User: The target is a DUF3846 domain-containing protein from unclassified Caudoviricetes.

Target sequence: MTAQAKLLVVQPDGTAEVSTMNTDLATLKGIVGGFLEGLYAGDETFLLFNEEGKLKSLEPNHAADLVAADLVARNLGMKIAPWDVLAGPVIFCSVDEEGETRDVPGIALYAAAQLGLNLIEK

Starting minibinder: DERFRTKQRLLKDLTELAKRVLQEVRDDPDRDDEAIGREVAREGREILRRQGAADVFSEDEIEAIIRRFARVVVDNLRAGPENPPEPFRLRER

Modelled complex:
Amino acid sequence: MTAQAKLLVVQPDGTAEVSTMNTDLATLKGIVGGFLEGLYAGDETFLLFNEEGKLKSLEPNHAADLVAADLVARNLGMKIAPWDVLAGPVIFCSVDEEGETRDVPGIALYAAAQLGLNLIEK
Amino acid sequence: DERFRTKQRLLKDLTELAKRVLQEVRDDPDRDDEAIGREVAREGREILRRQGAADVFSEDEIEAIIRRFARVVVDNLRAGPENPPEPFRLRER
């Protein structure tokens, strides 16, 4: 059976869905629409998104960018450049010691909710 | 795909290394940038070794990852407290 995890997927239109889905590479690439780029936001939270999002003119994801900026600031003392907004669908997850994509941490869900995203459980 | 899983493990370890190095530079700002770059590359290479990068990446790919990572860290040394550094991003390609 294919491994599954609870993922938060934030769409550029602000839709934020939490659902359990397969975590194989093909599924993750299908969600973002291409090859994956990753960012570790600290405190067990990983982000995955399209590595060519701006080149392919994917829509800016201001909701995901807001959450990502909050997490990297609080966890790492870092920032997301305002001119380099994440583009397209963004996956929030965790990663285990073997490198497998796992459940989005509760702290990431909490941060998203606190910043005003309407988390839809599926 | 073992290449993807390896990249996910590397991303966490490299990001934590970057955070530590940037803090150390803040605490001792007179350190030489070239020396910092060499140390970051050395520690980054050890991270890649421990994570089994050689099993899934060529030597050229490994050196490219290390070189890009070290450059990102050194470039961020000049960000300063009022302009915080940006996190390392790891692309599939």
């Amino acid at each position: 059976m294919t491994a599954q995890a609870k993922l938060l997927v934030v769409q550029p239109d602000g839709t934020a869905e939490v659902s359990t889905m397969n975590t194989d590479l093909a599924t993750l690439k299908g969600i973002v629409g291409g090859f994956l780029e990753g960012l570790y936001a600290g405190d067990e939270t990983f982000l995955l998104f399209n590595e060519e999002g701006k080149l392919k003119s994917l829509e800016p994801n201001h909701a995901a960018d807001l959450v990502a900026a909050d997490l990297v600031a609080r966890n790492l003392g870092m920032k997301i450049a305002p001119w380099d907004v994440l583009a397209g669908p963004v996956i929030f997850c965790s990663v285990d010691e073997e490198g497998e994509t796992r459940d989005v941490p509760g702290i990431a869900l909490y941060a998203a909710a606190q910043l005003g995203l309407n988390l839809i459980e599926k | 795909d073992e290449r993807f899983r390896t990249k996910q493990r590397l991303l966490k370890d490299l990001t934590e290394l970057a955070k530590r190095v940037l803090q150390e530079v803040r605490d001792d700002p007179d350190r030489d940038d070239e020396a910092i770059g060499r140390e970051v590359a050395r520690e980054g290479r050890e991270i890649l070794r421990r994570q089994g990068a050689a099993d899934v990446f060529s030597e050229d790919e490994i050196e490219a990852i290390i070189r890009r990572f070290a450059r990102v860290v050194v470039d961020n040394l000049r960000a300063g407290p009022e302009n915080p550094p940006e996190p390392f991003r790891l692309r599939e390609r």

All structures and outcomes here are computed predictions, untested by measurement.

Binder helix 1 has Q8, which touches target V95 and hydrogen-bonds to G99 and T101, and K19, which touches target L76 and hydrogen-bonds to N75. Does Q8L with K19V compromise recognition?

Model: No, predicted recognition improves, and this becomes the working design. The hydrogen bonds go, but L8 lies against target F46 and V95, while V19 keeps target L76. Nonpolar side chains probably suit these greasy patches, though neither change can be credited alone.

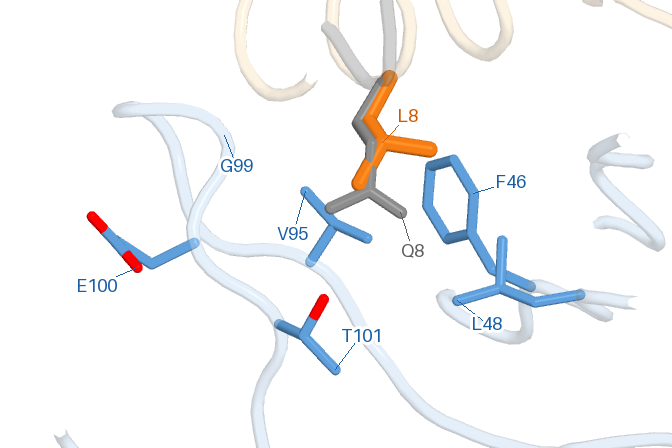
Q8L, old side chain gray and new orange, with target F46, V95 and T101 in blue. These views use one predicted model apiece and draw its polar contacts as dashes; some don't hold up in repeat predictions, and the text doesn't count them.

User: Binder loop residue P87 rests on target L39, M78 and I80. P87L: good idea or bad idea?

Model: Bad idea; predicted binding drops. Leucine keeps target L39 and reaches V72 but leaves M78 and I80. Proline's compact, rigid ring may matter more than nonpolar bulk.

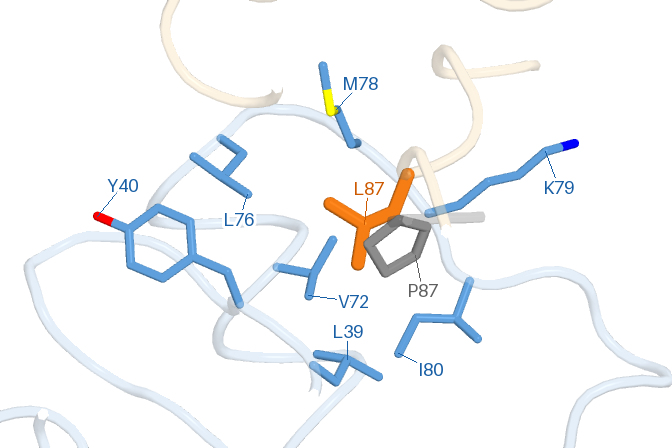
P87L with target L39, V72, M78 and I80.

User: Up, down or flat: how does binding respond to P87Q plus R26E, at a binder loop position without lasting target contact?

Model: Down, in the model. E26 stays uninvolved. Q87 touches target L39 and I80 and hydrogen-bonds to the K79 backbone, but loses M78. A flexible amide plausibly fits this nonpolar patch poorly, although R26E could contribute.

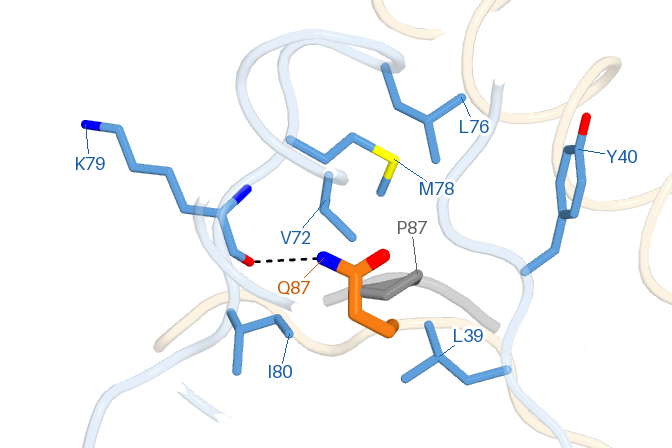
P87Q with target L39, M78, K79 and I80.

User: In binder helix 1, K12 lies on target Y40 and F46 and forms a salt bridge with E44. Is K12E an upgrade or a downgrade?

Model: Neither; it is a predicted sideways move, so K12 stays. Glutamate loses the bridge but touches both rings, suggesting that packing matters more than charge here.

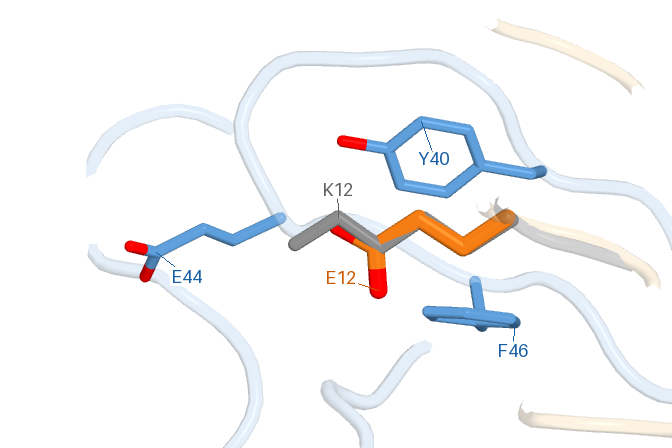
K12E with target Y40, E44 and F46.

User: Binder A18, in helix 1, grazes target M78. Binder loop residue R89 touches target E37 and holds D84 by a salt bridge and a hydrogen bond. Is A18D with R89Q worse than the working design?

Model: Yes, it is predicted to be worse. Q89 trades those contacts for target L39, while D18 still only grazes target M78. Losing the charge pair may hurt, as may putting aspartate in a helix.

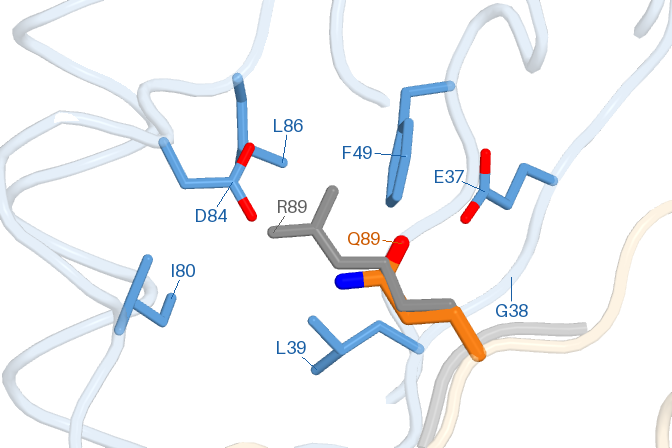
R89Q with target E37, L39 and D84.

User: Binder L8 touches target F46 and V95. The binder's last residue, R93, rests on target F35 and forms salt bridges with E51 and E52. What is the expected outcome of L8E with R93Y?

Model: Binding is likely to be greatly impaired. E8 keeps its neighbours, but Y93 has no persistent contact. Both a charge in a greasy patch and the missing bridges could be costly.

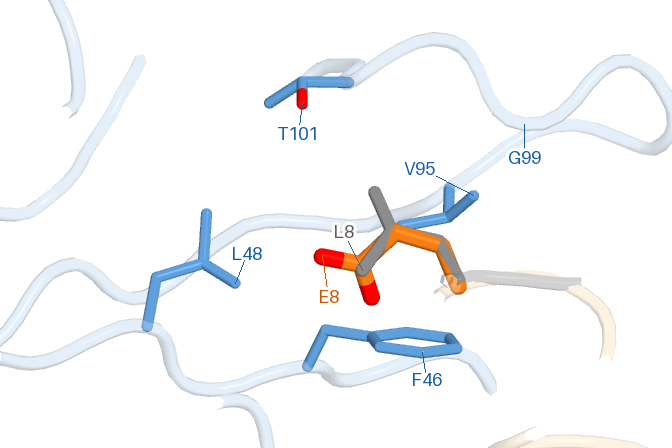
L8E with target F46 and V95.

User: Binder E16, in helix 1, brushes target Y40, and binder N76, in helix 3, brushes target M78. Does E16D with N76D compromise recognition?

Model: Yes, predicted recognition suffers. Both positions remain peripheral, but binder K12 loses target F46 and binder P87 loses target M78. Aspartate is a poor helix former, so the harm may be indirect.

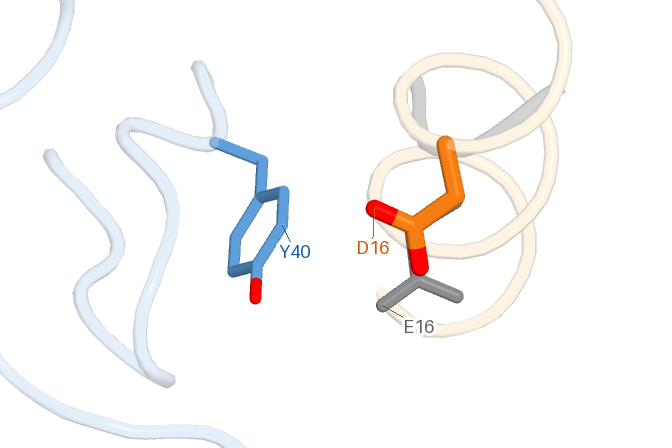
E16D with target Y40.

User: Back to binder P87, on target L39, M78 and I80. Is P87R a good or bad idea?

Model: Bad idea; modelled binding falls sharply. Arginine gains a salt bridge and hydrogen bonds with target D84 but leaves M78. These bonds apparently cannot replace proline's fit and backbone restraint.

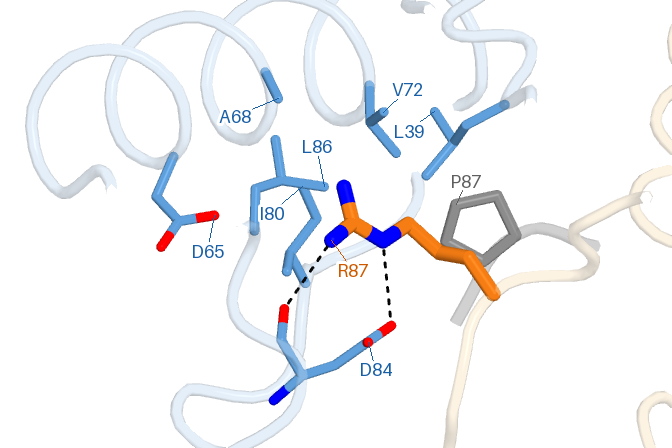
P87R with target L39, I80 and D84.

User: P87K replaces that same proline, and E16Q alters the binder's light contact with target Y40. Together, up, down or flat?

Model: Far down, by prediction. Q16 still skims target Y40, while K87 keeps target L39 and I80 without M78. The resemblance to P87R suggests that long, positive side chains are especially unsuitable here, though E16Q is not tested alone.

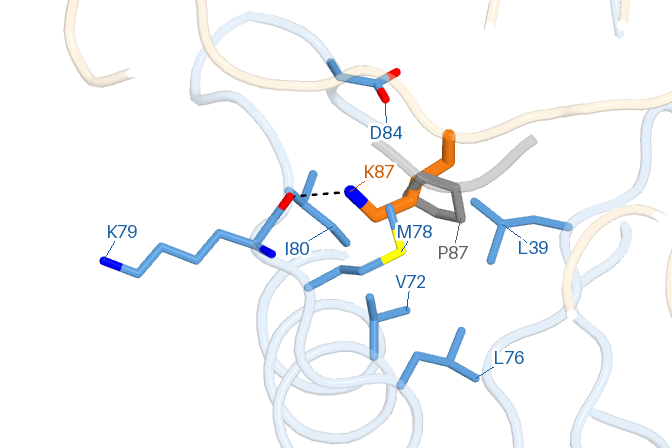
P87K with target L39, M78 and I80.

User: Binder R9, in helix 1, meets target E98 and G99. In the binder's tail, E92 touches target L25 and F35, hydrogen-bonds to L36 and E51, and forms a salt bridge with K29. Is R9Y with E92S an upgrade or a downgrade?

Model: A large predicted downgrade. S92 still hydrogen-bonds to target L36 and E51 but loses L25, K29 and F35. Y9 shifts to target D96 and E97, giving up a hydrogen bond to the E98 backbone. Serine probably lacks the needed reach and charge, but either change may be responsible.

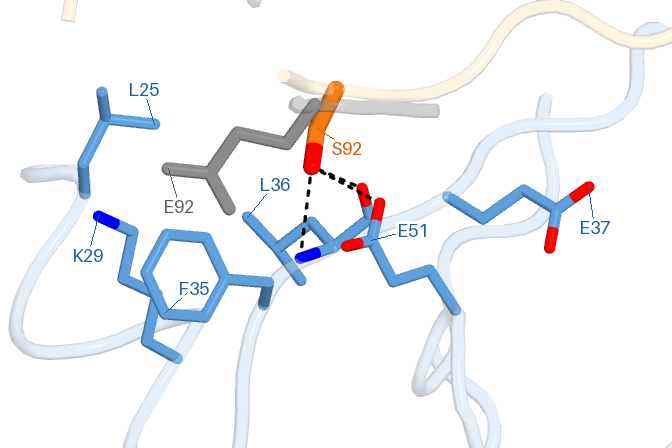
E92S with target L25, K29, F35, L36 and E51.

User: Binder V19 touches target L76, and binder tail residue R91 lies against target E37 and E51. Is the variant with V19I and R91P worse?

Model: Yes, computed binding is worse. Both keep their partners, yet binder T15 loses target L76 and binder E92 loses its packing against target K29. Proline might distort the tail, or isoleucine crowd its neighbours; the contacts do not settle it.

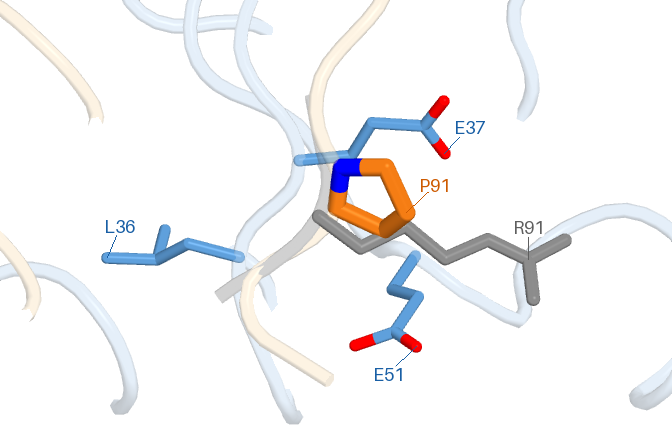
R91P with target L36, E37 and E51.

User: Binder R9 hydrogen-bonds to the backbone of target E98, and binder tail residue L90 pairs backbones with target G38. What is expected from R9E with L90F?

Model: Likely impaired binding. F90 preserves the pairing, E9 hydrogen-bonds to target G99 instead, and binder F4 loses target L25 and L28. Glutamate now sits against acidic target E97 and E98, so repulsion is plausible, though the bulkier F90 may contribute.

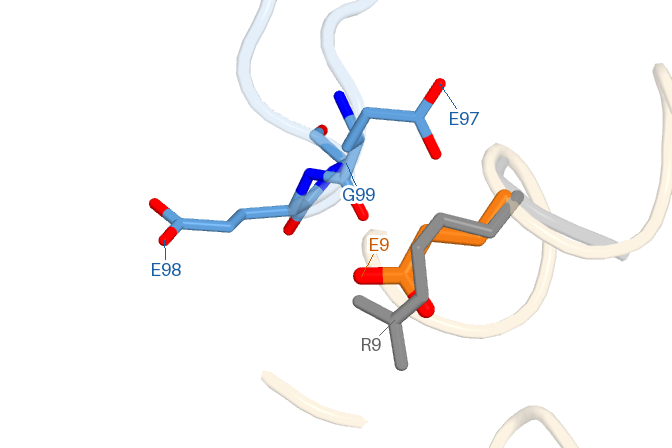
R9E with target E97, E98 and G99.

User: Binder R93 engages target F35, E51 and E52. Does R93V alone compromise recognition?

Model: Yes, severely, according to the prediction. Valine makes no stable contact, and both salt bridges vanish. This isolated change suggests that the acidic pair favors a long, positive partner, which also fits the variant containing R93Y.

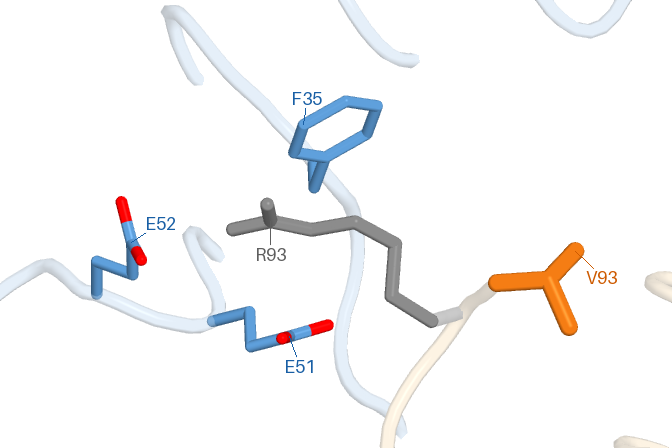
R93V with target F35, E51 and E52.

User: Binder loop residue P84 sits against target A81 and W83 in the working design. P84G: good idea or bad idea?

Model: Good idea; predicted affinity rises, and P84G joins the working design. Glycine only grazes target K79, but the backbone of binder P81 gains a hydrogen bond to that residue. Added flexibility may let the loop settle more favorably.

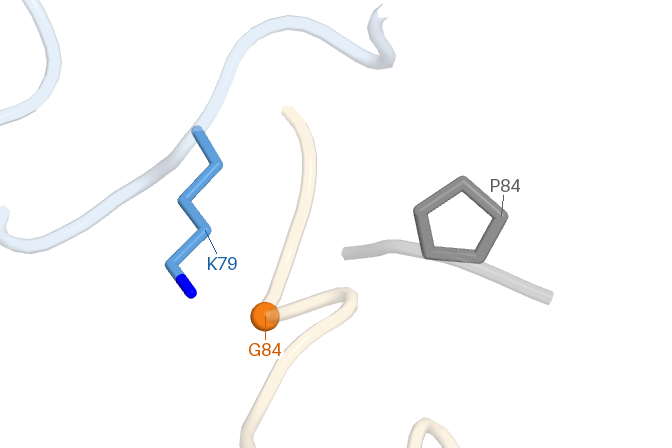
P84G with target K79, the old binder overlaid on the new pose.

User: Binder P87 now touches target M78 and I80, while binder loop residue F57 has no lasting target contact. F57L with P87V: up, down or flat?

Model: Down, the model predicts. L57 remains off the interface. V87 touches target V72 and M78 but loses I80, and binder P81's new hydrogen bond disappears. The loop may need proline's restraint here, though F57L could affect the fold.

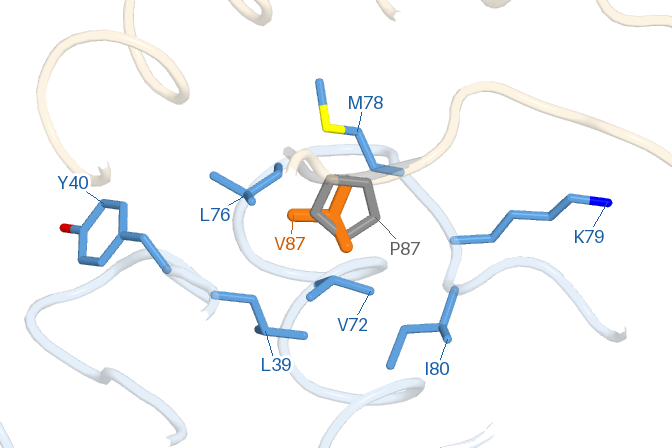
P87V with target V72, M78 and I80.

User: Binder K7, in helix 1, also lacks a regular target partner. Is K7L paired with P87V an upgrade or a downgrade?

Model: A predicted downgrade. L7 finds no partner either. V87 touches target V72, M78 and I80 and pairs backbones with K79, but binder P81 again loses its hydrogen bond, and binder E92 loses packing against target L25 and K29. Both valine variants fare worse, hinting that loop shape outweighs added contacts, though neither isolates P87V.

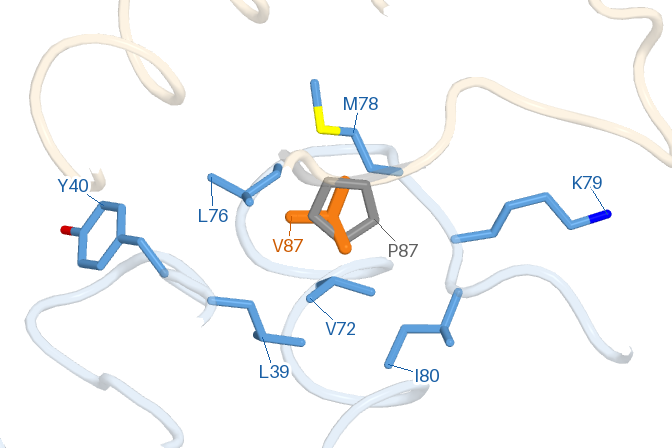
P87V with target V72, M78, K79 and I80.

User: Which design is best overall, and what does this target want?

Model: The best carries Q8L, K19V and P84G. It is predicted to bind better than the start, with a confidently modelled interface.

Final sequence: DERFRTKLRLLKDLTELAVRVLQEVRDDPDRDDEAIGREVAREGREILRRQGAADVFSEDEIEAIIRRFARVVVDNLRAGPENGPEPFRLRER

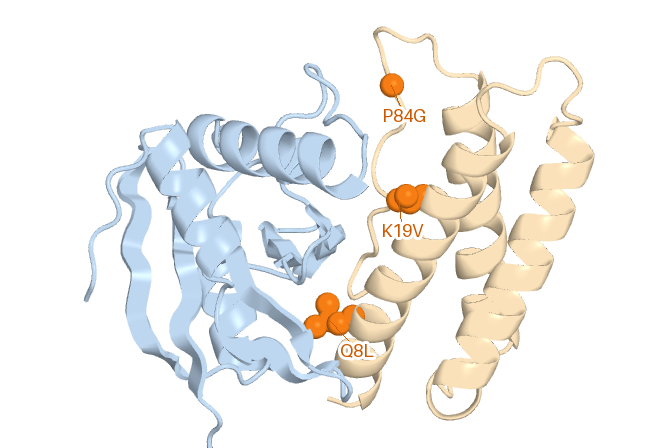
The final complex, target pale blue and binder pale orange, with side chains that differ from the start as orange spheres.

Along binder helix 1, the predictions favor nonpolar side chains at 8 and 19, judged as a pair, facing target F46, V95 and L76. Binder F4, L11 and T15 also pack against the target but are untested, and position 12 accepts either lysine or glutamate. In the binder's loop, they favor flexible glycine at 84 but rigid proline at 87.

For the binder's tail, they favor backbone pairing with target L36 and G38, plus long, complementary charges: most clearly R93 for target E51 and E52, and, from paired changes, R89 for target D84 and E92 for target K29.

They argue against replacing binder P87, especially with a positive residue, or putting an uncharged residue at 93. More tentatively, they disfavor acids at binder positions 8 and 9, new aspartates in the helices, and proline at 91.